Editing an antibody Fv against ComE operon protein 1

The target is ComE operon protein 1 from Acidithiobacillus: MRRGKTARQGLWLGLVSLCMMAAGAWAQAAGTGCPVAVDINHADAARLRCLPGIGEKRSAAIIAFREAHGPFPGPASLAAVLGPKMAQTLRARVVVTPVSR

The starting Fv, numbered sequentially along each chain: VH: DVQLQESGPSLVKPSQTLSLTCSVTGDSIRKGILSWIRKFPGNRLEYMGFVFKNDHTLYNPSLKSRISITRDTSKNQYYLDLNSVTTEDTATYYCANFMFDYWGQGTLVTVSA VL: DIVLTQSPATLSVTPGNSVSLSCRASQSSNYPIHWYQQKSHESPRLLIKYTSQLASGIPSRFSGSGSGTDFTLSINSVETEDFGMYFCQQEGSDGYTFGGGTKLEIK

Predicted complex (target, then binder):
Amino acid sequence: MRRGKTARQGLWLGLVSLCMMAAGAWAQAAGTGCPVAVDINHADAARLRCLPGIGEKRSAAIIAFREAHGPFPGPASLAAVLGPKMAQTLRARVVVTPVSR
Amino acid sequence: DVQLQESGPSLVKPSQTLSLTCSVTGDSIRKGILSWIRKFPGNRLEYMGFVFKNDHTLYNPSLKSRISITRDTSKNQYYLDLNSVTTEDTATYYCANFMFDYWGQGTLVTVSA
Amino acid sequence: DIVLTQSPATLSVTPGNSVSLSCRASQSSNYPIHWYQQKSHESPRLLIKYTSQLASGIPSRFSGSGSGTDFTLSINSVETEDFGMYFCQQEGSDGYTFGGGTKLEIK
Repeated sequence: MRRGKTARQGLWLGLVSLCMMAAGAWAQAAGTGCPVAVDINHADAARLRCLPGIGEKRSAAIIAFREAHGPFPGPASLAAVLGPKMAQTLRARVVVTPVSR
Repeated sequence: DVQLQESGPSLVKPSQTLSLTCSVTGDSIRKGILSWIRKFPGNRLEYMGFVFKNDHTLYNPSLKSRISITRDTSKNQYYLDLNSVTTEDTATYYCANFMFDYWGQGTLVTVSA
Repeated sequence: DIVLTQSPATLSVTPGNSVSLSCRASQSSNYPIHWYQQKSHESPRLLIKYTSQLASGIPSRFSGSGSGTDFTLSINSVETEDFGMYFCQQEGSDGYTFGGGTKLEIK
């Protein structure tokens, strides 16, 4: 008797690894080709991490802020999440576009 | 709805500190973000600064040496202190929320000997 | 950093006519312009956000456009309640800048 269910469990582990590799490869490809400027109203966490000094905690905080308070009206409002010094440092690397709403 | 109300003295002497309060009502969840703007005679608006819910501030660089914006979330009040005022600080002072879609009525402060 | 120059300083118009108000930034950026109206004895009121998006409750006769350094507020068929001051504003990473304003008055 063949165990098809066991083979799919092995495929599931392979899919998880491939997803993590693809996410890592996507971040590395986007990271090596990271945009010159990141749209802070539309970027996901991975794209936000293209910004210098923005890791997992800060990218999540940016997303949480814009979900709680609405889209950023401009780059100065990043100071609400990051403080004025880091917001100033990032000014050349961010863009601000409206979201529909 | 959110309502903002400025309060404080209407007359301040040169070299003193101008101190104003913004009281916020109608917000059941305090979000802790407020700005101060002033309007000079002659209709020029000037952004003064923000205070954010994590107590970060963003000040107009021209005021940075003289300004302090603070808050008391238990009272839902926000404070502006402007040190060493001159007659050029005579203006109507407004508080406004993060998106600038809610403004207080404004309070005129005259700096005069 | 950024200076916003509004022109004209005063614009006289007969109700029913259409007008355009100019806001010019001293530097090109990727940042939006916001527009405010202030009538006599009132607080400023947000009209246009993100260069072209109407704020809540603003009549559709108002519209905004522009990019780079050149931005425009248009009022189609001016009404008597539209007279007053109009300000543009831009956020940068160093803070906020308002234009000098345009006074819209009855001709």

All structures and effects on binding here are computed predictions, not measurements.

Q: In round 1, do VH M99Y with VL Y50W and E91D make the binder stick better?

A: No, predicted binding stays roughly where it was. VH Tyr99 adds hydrogen bonds to the target's His69–Pro71 backbone, but VL Trp50 gives up those to Pro71 and Phe72 while packing more widely. Gains and losses may cancel. The starting design remains the baseline.

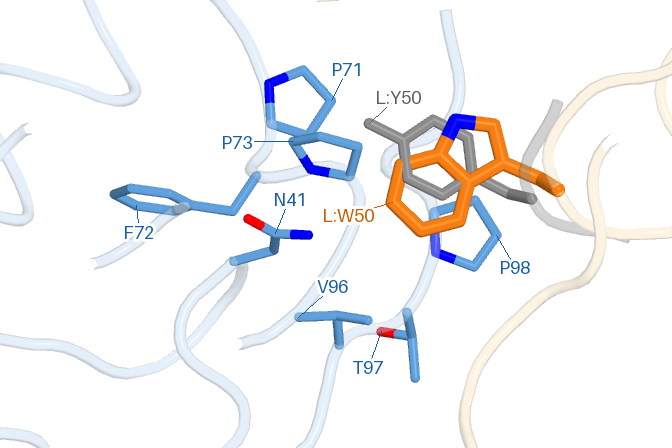
VL Y50W beside target Pro71, Phe72 and Pro98, with the old side chain gray, the new one orange and target residues blue. These views use one predicted model apiece and draw its polar contacts as dashes; a bond that most other predictions lack is treated as absent in the text.

Q: Can VH N54T with VL S93V and D94S be regarded as beneficial?

A: No, they are predicted to be detrimental. VL Ser93 rested against target Arg91, and VL Asp94 hydrogen-bonded to target Gln88. Losing that bond could matter, but the variant cannot be placed reliably.

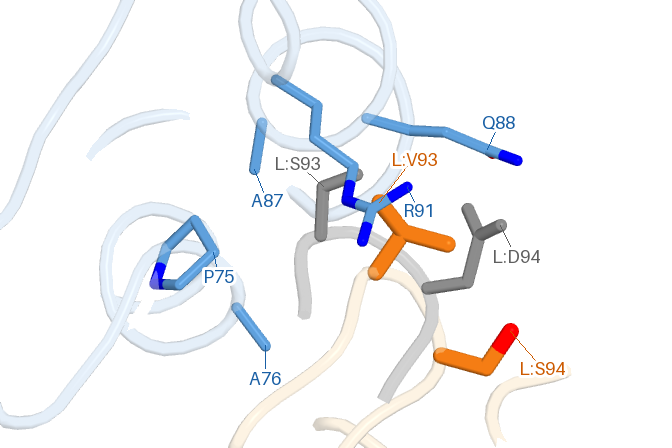
VL S93V and D94S near target Gln88 and Arg91.

Q: Would ordering VH K53E and M99Y with VL E91D give me a better binder?

A: Yes, a better predicted binder. VH Glu53 keeps lysine's hydrogen bond to target His69 and adds packing, while VH Tyr99 again bonds to the neighbouring backbone. The shorter VL Asp91 bonds to the backbone of target Gly74, Ala76 and Ser77. Compared with round 1, either gaining VH Glu53 or keeping VL Tyr50 could make the difference. All three edits enter the baseline.

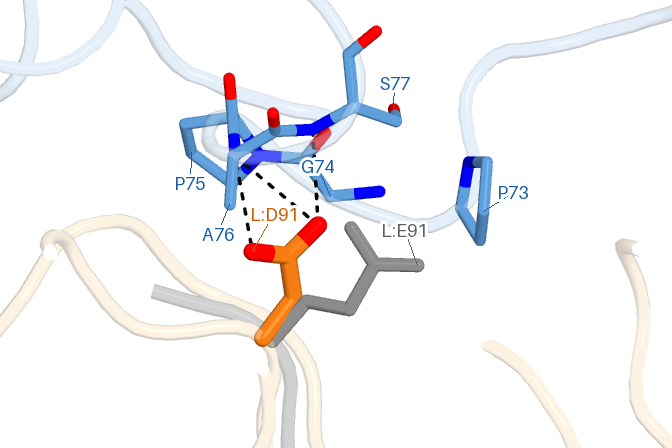
VL E91D beside target Gly74, Ala76 and Ser77.

Q: Do VL Y31V, Y50W and S93R improve or worsen binding?

A: Neither; the prediction looks neutral. VL Val31 still touches target Pro75 but loses Arg91, which VL Arg93 now leans on. VL Trp50 again trades hydrogen bonding for broader packing. The baseline stays.

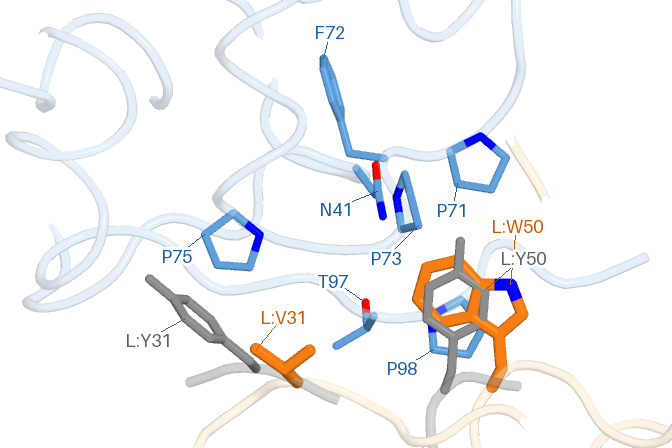
VL Y50W and Y31V near target Pro73, Pro75 and Pro98.

Q: Do VL H34L, Y50W and G92S make the binder stick better?

A: Yes, they improve predicted binding. VL Ser92 makes a backbone hydrogen bond to target Arg91, and VL Asp91 gains a salt bridge to that arginine. VL Trp50 covers target Pro71, Pro73 and Val96–Pro98, a largely nonpolar patch suited to a broad ring. Together these plausibly outweigh the lost bond from VL His34 to target Pro73. All three edits are kept.

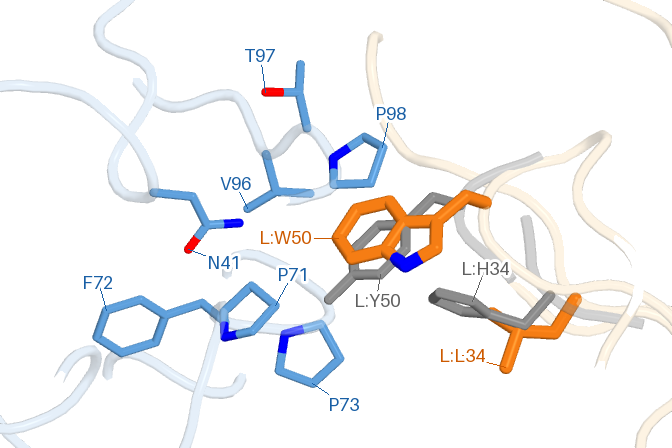
VL Y50W and H34L near target Pro71, Pro73 and Val96.

Q: Can VH L34R and H56N with VL S93R be considered beneficial?

A: No, they are predicted to be highly detrimental. VH Ile33 loses target His69, and VH Phe98 loses target Phe65. VH position 34 has no stable target contact before or after, so its new charge may disturb the antibody's own packing.

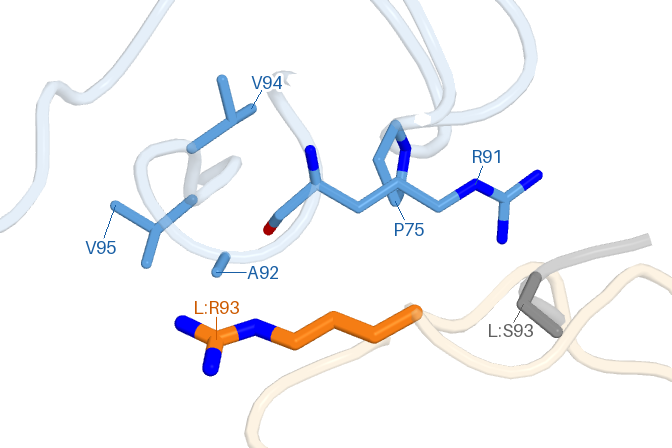
VL S93R near target Arg91 and Ala92, with the old binder laid onto the new pose.

Q: Would VL Y31M, W50S and D91W give me a better binder?

A: No, a far worse one is predicted, with no dependable structure. Serine probably cannot cover the target prolines as VL Trp50 did, and tryptophan cannot replace the salt bridge from VL Asp91 to target Arg91.

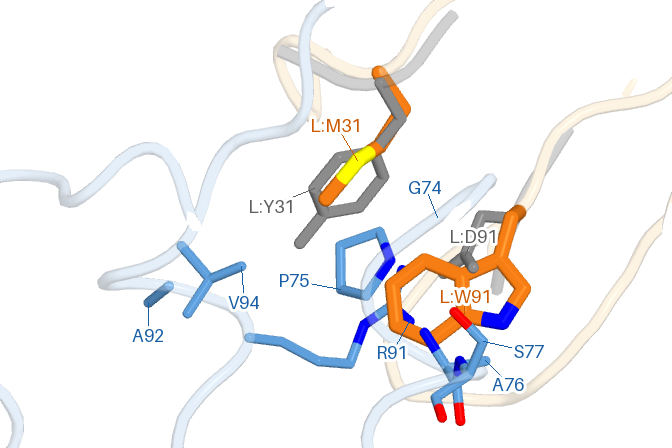
VL D91W and Y31M, laid onto the earlier pose, near target Pro75 and Arg91.

Q: Do VH H56L and F98I with VL W50L improve or worsen binding?

A: They greatly worsen predicted binding. VH Phe98 lay against target Phe65, Pro73 and Ser77, and VL Trp50 also met Pro73. Smaller aliphatic side chains may underfill both sites, though the new arrangement is uncertain.

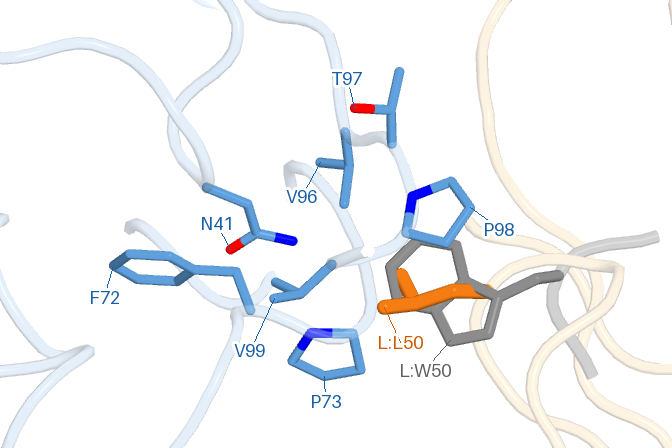
VL W50L beside target Pro73, Val96 and Pro98.

Q: Do VH N54Y and F98L with VL S93E help the binder stick?

A: No, modelled binding gets much worse, and the antibody shifts. VH Tyr54 loses asparagine's bond to the target Ala80 backbone, VH Leu98 no longer reaches target Ser77, and VL Glu93 moves from target Arg91 to Ala87 and Gln88.

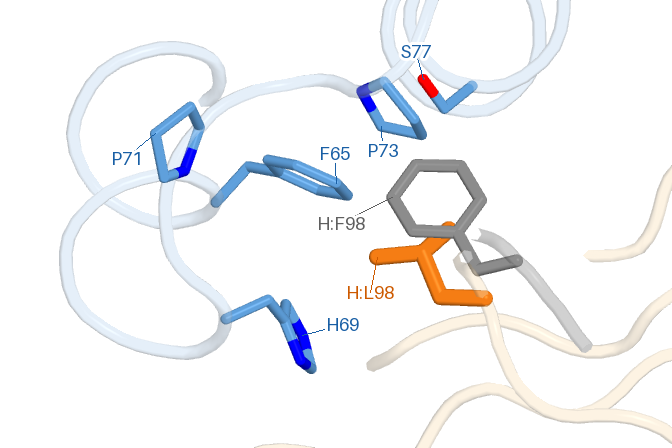
VH F98L among target Phe65, Pro73 and Ser77.

Q: Are VH L58Q with VL S93I and G95S beneficial for engaging the target?

A: No, they are expected to be very detrimental. VH Gln58 keeps target Ala79 but loses Ala76. Although VL Ile93 gains a backbone bond to target Arg91, that arginine loses its salt bridge to VL Asp91 and its bond to VL Ser92, suggesting an unfavourable loop rearrangement.

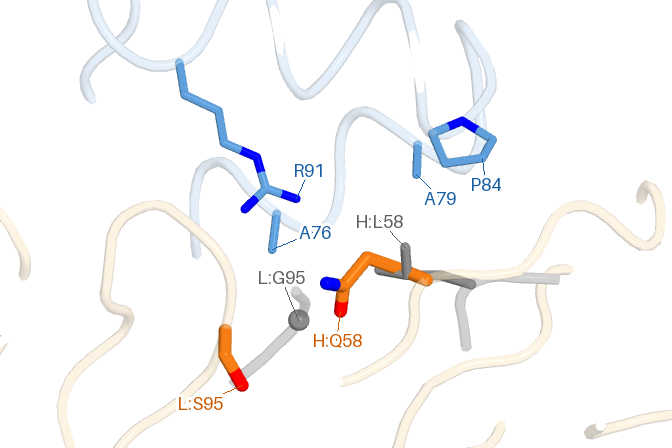
VH L58Q and VL G95S near target Ala76, Ala79 and Arg91.

Q: Would ordering VH Y99F with VL N30Y and S93D get me a better binder?

A: No, a much worse predicted binder. Phenylalanine lacks the hydroxyl that VH Tyr99 offered the target backbone, and the VL edits alter residues touching target Val95 and Arg91. Without a trustworthy structure, the cause stays open.

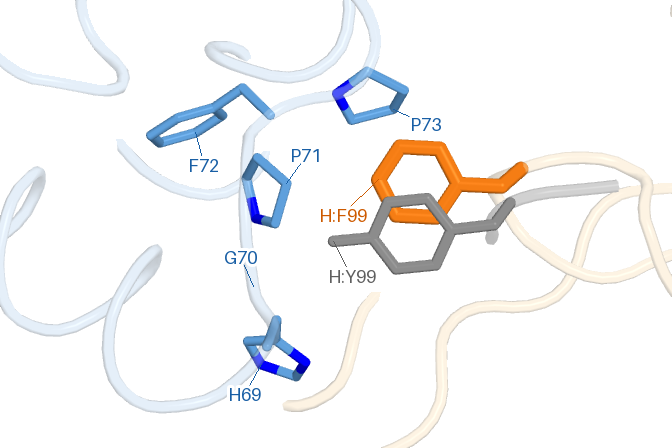
VH Y99F, laid onto the earlier pose, beside target His69, Gly70 and Pro71.

Q: Do VH I33T, F98P and Y99I improve or worsen binding?

A: They worsen it sharply in the prediction, and no clear placement emerges. VH Ile33 and Phe98 both touched target Phe65, while VH Tyr99 held the adjoining loop. Shrinking all three probably removes too much contact.

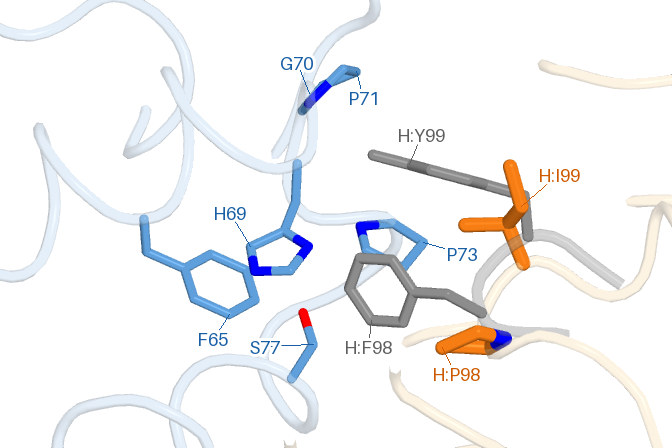
VH Y99I and F98P, laid onto the earlier pose, near target Phe65, His69 and Pro73.

Q: Do VH Y99L with VL P32A and S92A make the binder stick better?

A: No, predicted binding is far worse, with the geometry unresolved. Leucine's side chain cannot reproduce the hydrogen bonds of VH Tyr99, and replacing VL Pro32, which touched target Val96, may loosen its loop.

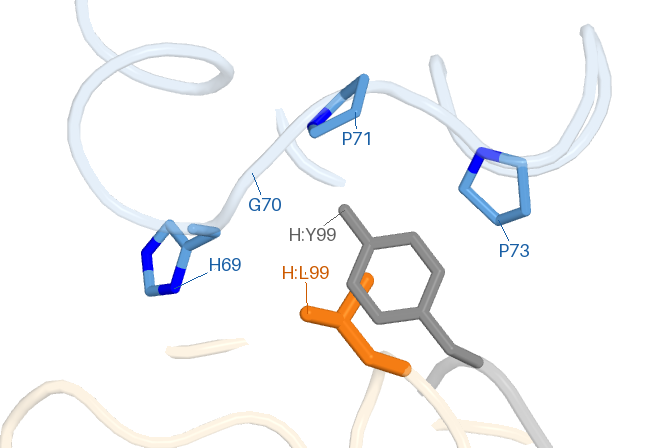
VH Y99L beside target His69, Gly70 and Pro71.

Q: Can VL D91Y, S92E and S93Y be regarded as beneficial?

A: No, they are predicted to be strongly detrimental. VL Tyr91 lies against target Pro73 and Gly74 but forfeits the bond to Ala76 and the salt bridge to Arg91. VL Glu92 also loses serine's bond to that arginine. Bulk seems a poor substitute for these polar links.

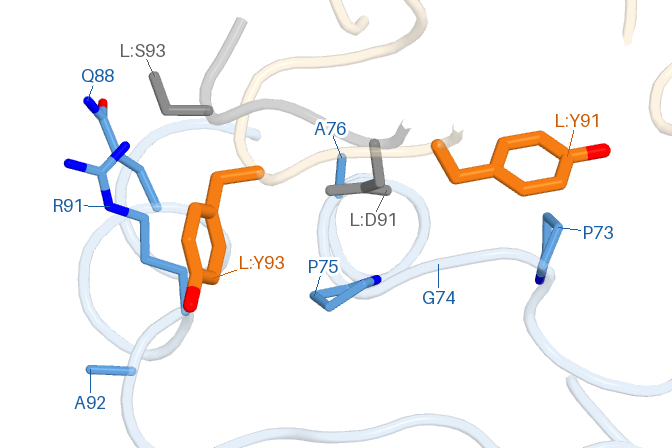
VL D91Y and S93Y near target Gly74, Ala76 and Arg91.

Q: Would VH F98Q and Y99F with VL P32G give me a better binder?

A: No, a far worse one is expected. The complex is too uncertain to read, but glutamine probably suits target Phe65 and Pro73 poorly. The VH Tyr99 hydroxyl and rigid VL Pro32 disappear too.

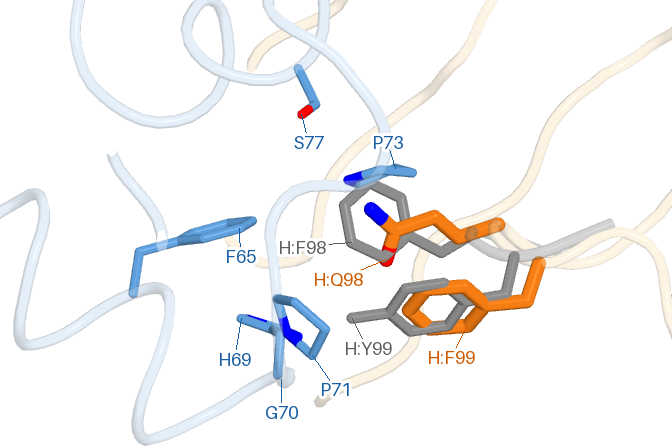
VH Y99F and F98Q, laid onto the earlier pose, near target Phe65, His69 and Pro73.

Q: Do VH T57D with VL N30Y and Y31R improve or worsen binding?

A: They worsen modelled binding. VL Arg31 sits near target Arg91, where like charges probably repel, and VL Tyr30 loses target Val95. The antibody shifts, and VH Glu53 lets go of target His69.

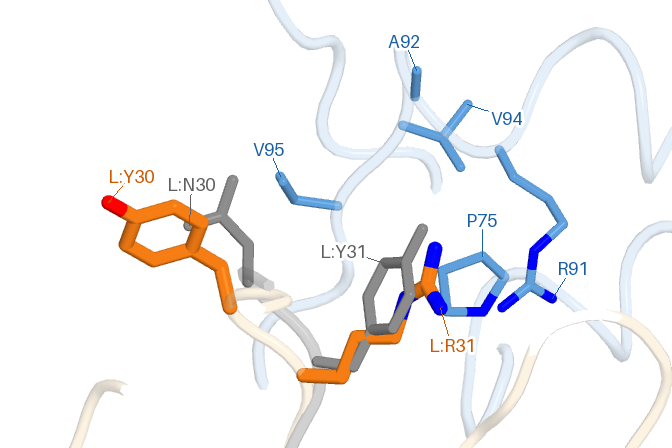
VL Y31R and N30Y near target Pro75, Arg91 and Val95.

Q: Do VH I29S and H56N with VL S93R make the binder stick better?

A: Yes, they improve predicted binding. VH Asn56 hydrogen-bonds to the backbone of target Ala79 and Ala80, which histidine only grazed. VL Arg93 settles against target Gln88, and VL Asp94 gains a bond to it. VH Ser29 makes no lasting target contact. Round 6 shared H56N and S93R, so VH L34R probably hurt there, though I29S may help indirectly here. All three edits join the baseline.

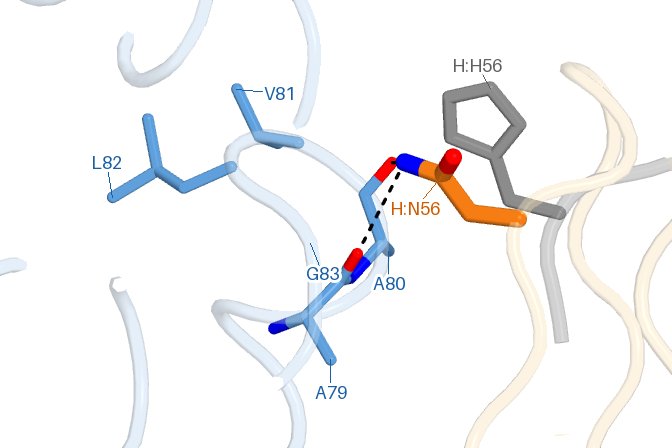
VH H56N beside target Ala79 and Ala80.

Q: Can VH F52Y and Y99P with VL D91E be considered beneficial?

A: No, they are predicted to be inconsequential overall. VH Pro99 abandons tyrosine's contacts, and VL Glu91 loses the salt bridge. Perhaps in compensation, Glu91 bonds to target Gly74, Ala76 and Ser77, while VH Tyr52 reaches target Phe65, His69 and Val81. The baseline stays.

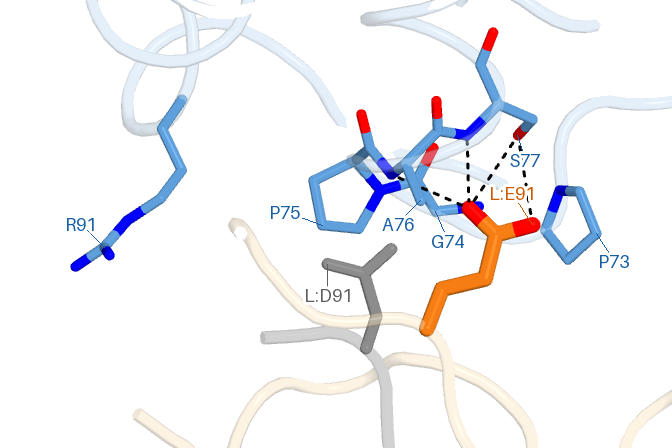
VL D91E near target Gly74, Ser77 and Arg91.

The best design comes from round 17 and is predicted to bind far better than the start, with a confidently modelled interface. It carries VH I29S, K53E, H56N and M99Y, plus VL H34L, Y50W, E91D, G92S and S93R.

Its sequence: VH: DVQLQESGPSLVKPSQTLSLTCSVTGDSSRKGILSWIRKFPGNRLEYMGFVFENDNTLYNPSLKSRISITRDTSKNQYYLDLNSVTTEDTATYYCANFYFDYWGQGTLVTVSA VL: DIVLTQSPATLSVTPGNSVSLSCRASQSSNYPILWYQQKSHESPRLLIKWTSQLASGIPSRFSGSGSGTDFTLSINSVETEDFGMYFCQQDSRDGYTFGGGTKLEIK

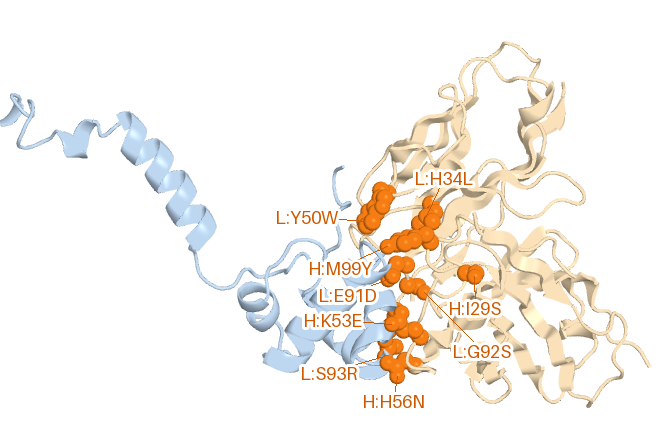
The final complex, with the target pale blue, the binder pale orange and side chains that differ from the start as orange spheres.

Since edits always came in groups, this target's preferences are inferences. The predictions favour aromatic rings around target Pro73: phenylalanine at VH 98, and tryptophan or tyrosine at VL 50. They also favour hydrogen-bonding partners for exposed target backbone, with VH Asn54 and Asn56 around Ala79–Ala80 and VH Tyr99 along His69–Pro71. Replacing that tyrosine is tolerated only in a variant that gains contacts elsewhere.

At VL 91 they favour an acid, with aspartate able to reach both target Ala76 and Arg91. VL Ser92 supports the hold on Arg91, VL Arg93 and Asp94 meet target Gln88, and VH Glu53 suits target His69. They disfavour designs with smaller, nonaromatic residues at VH 98 or VL 50, a bulky ring at VL 91, or a positive charge at VL 31 or VH 34.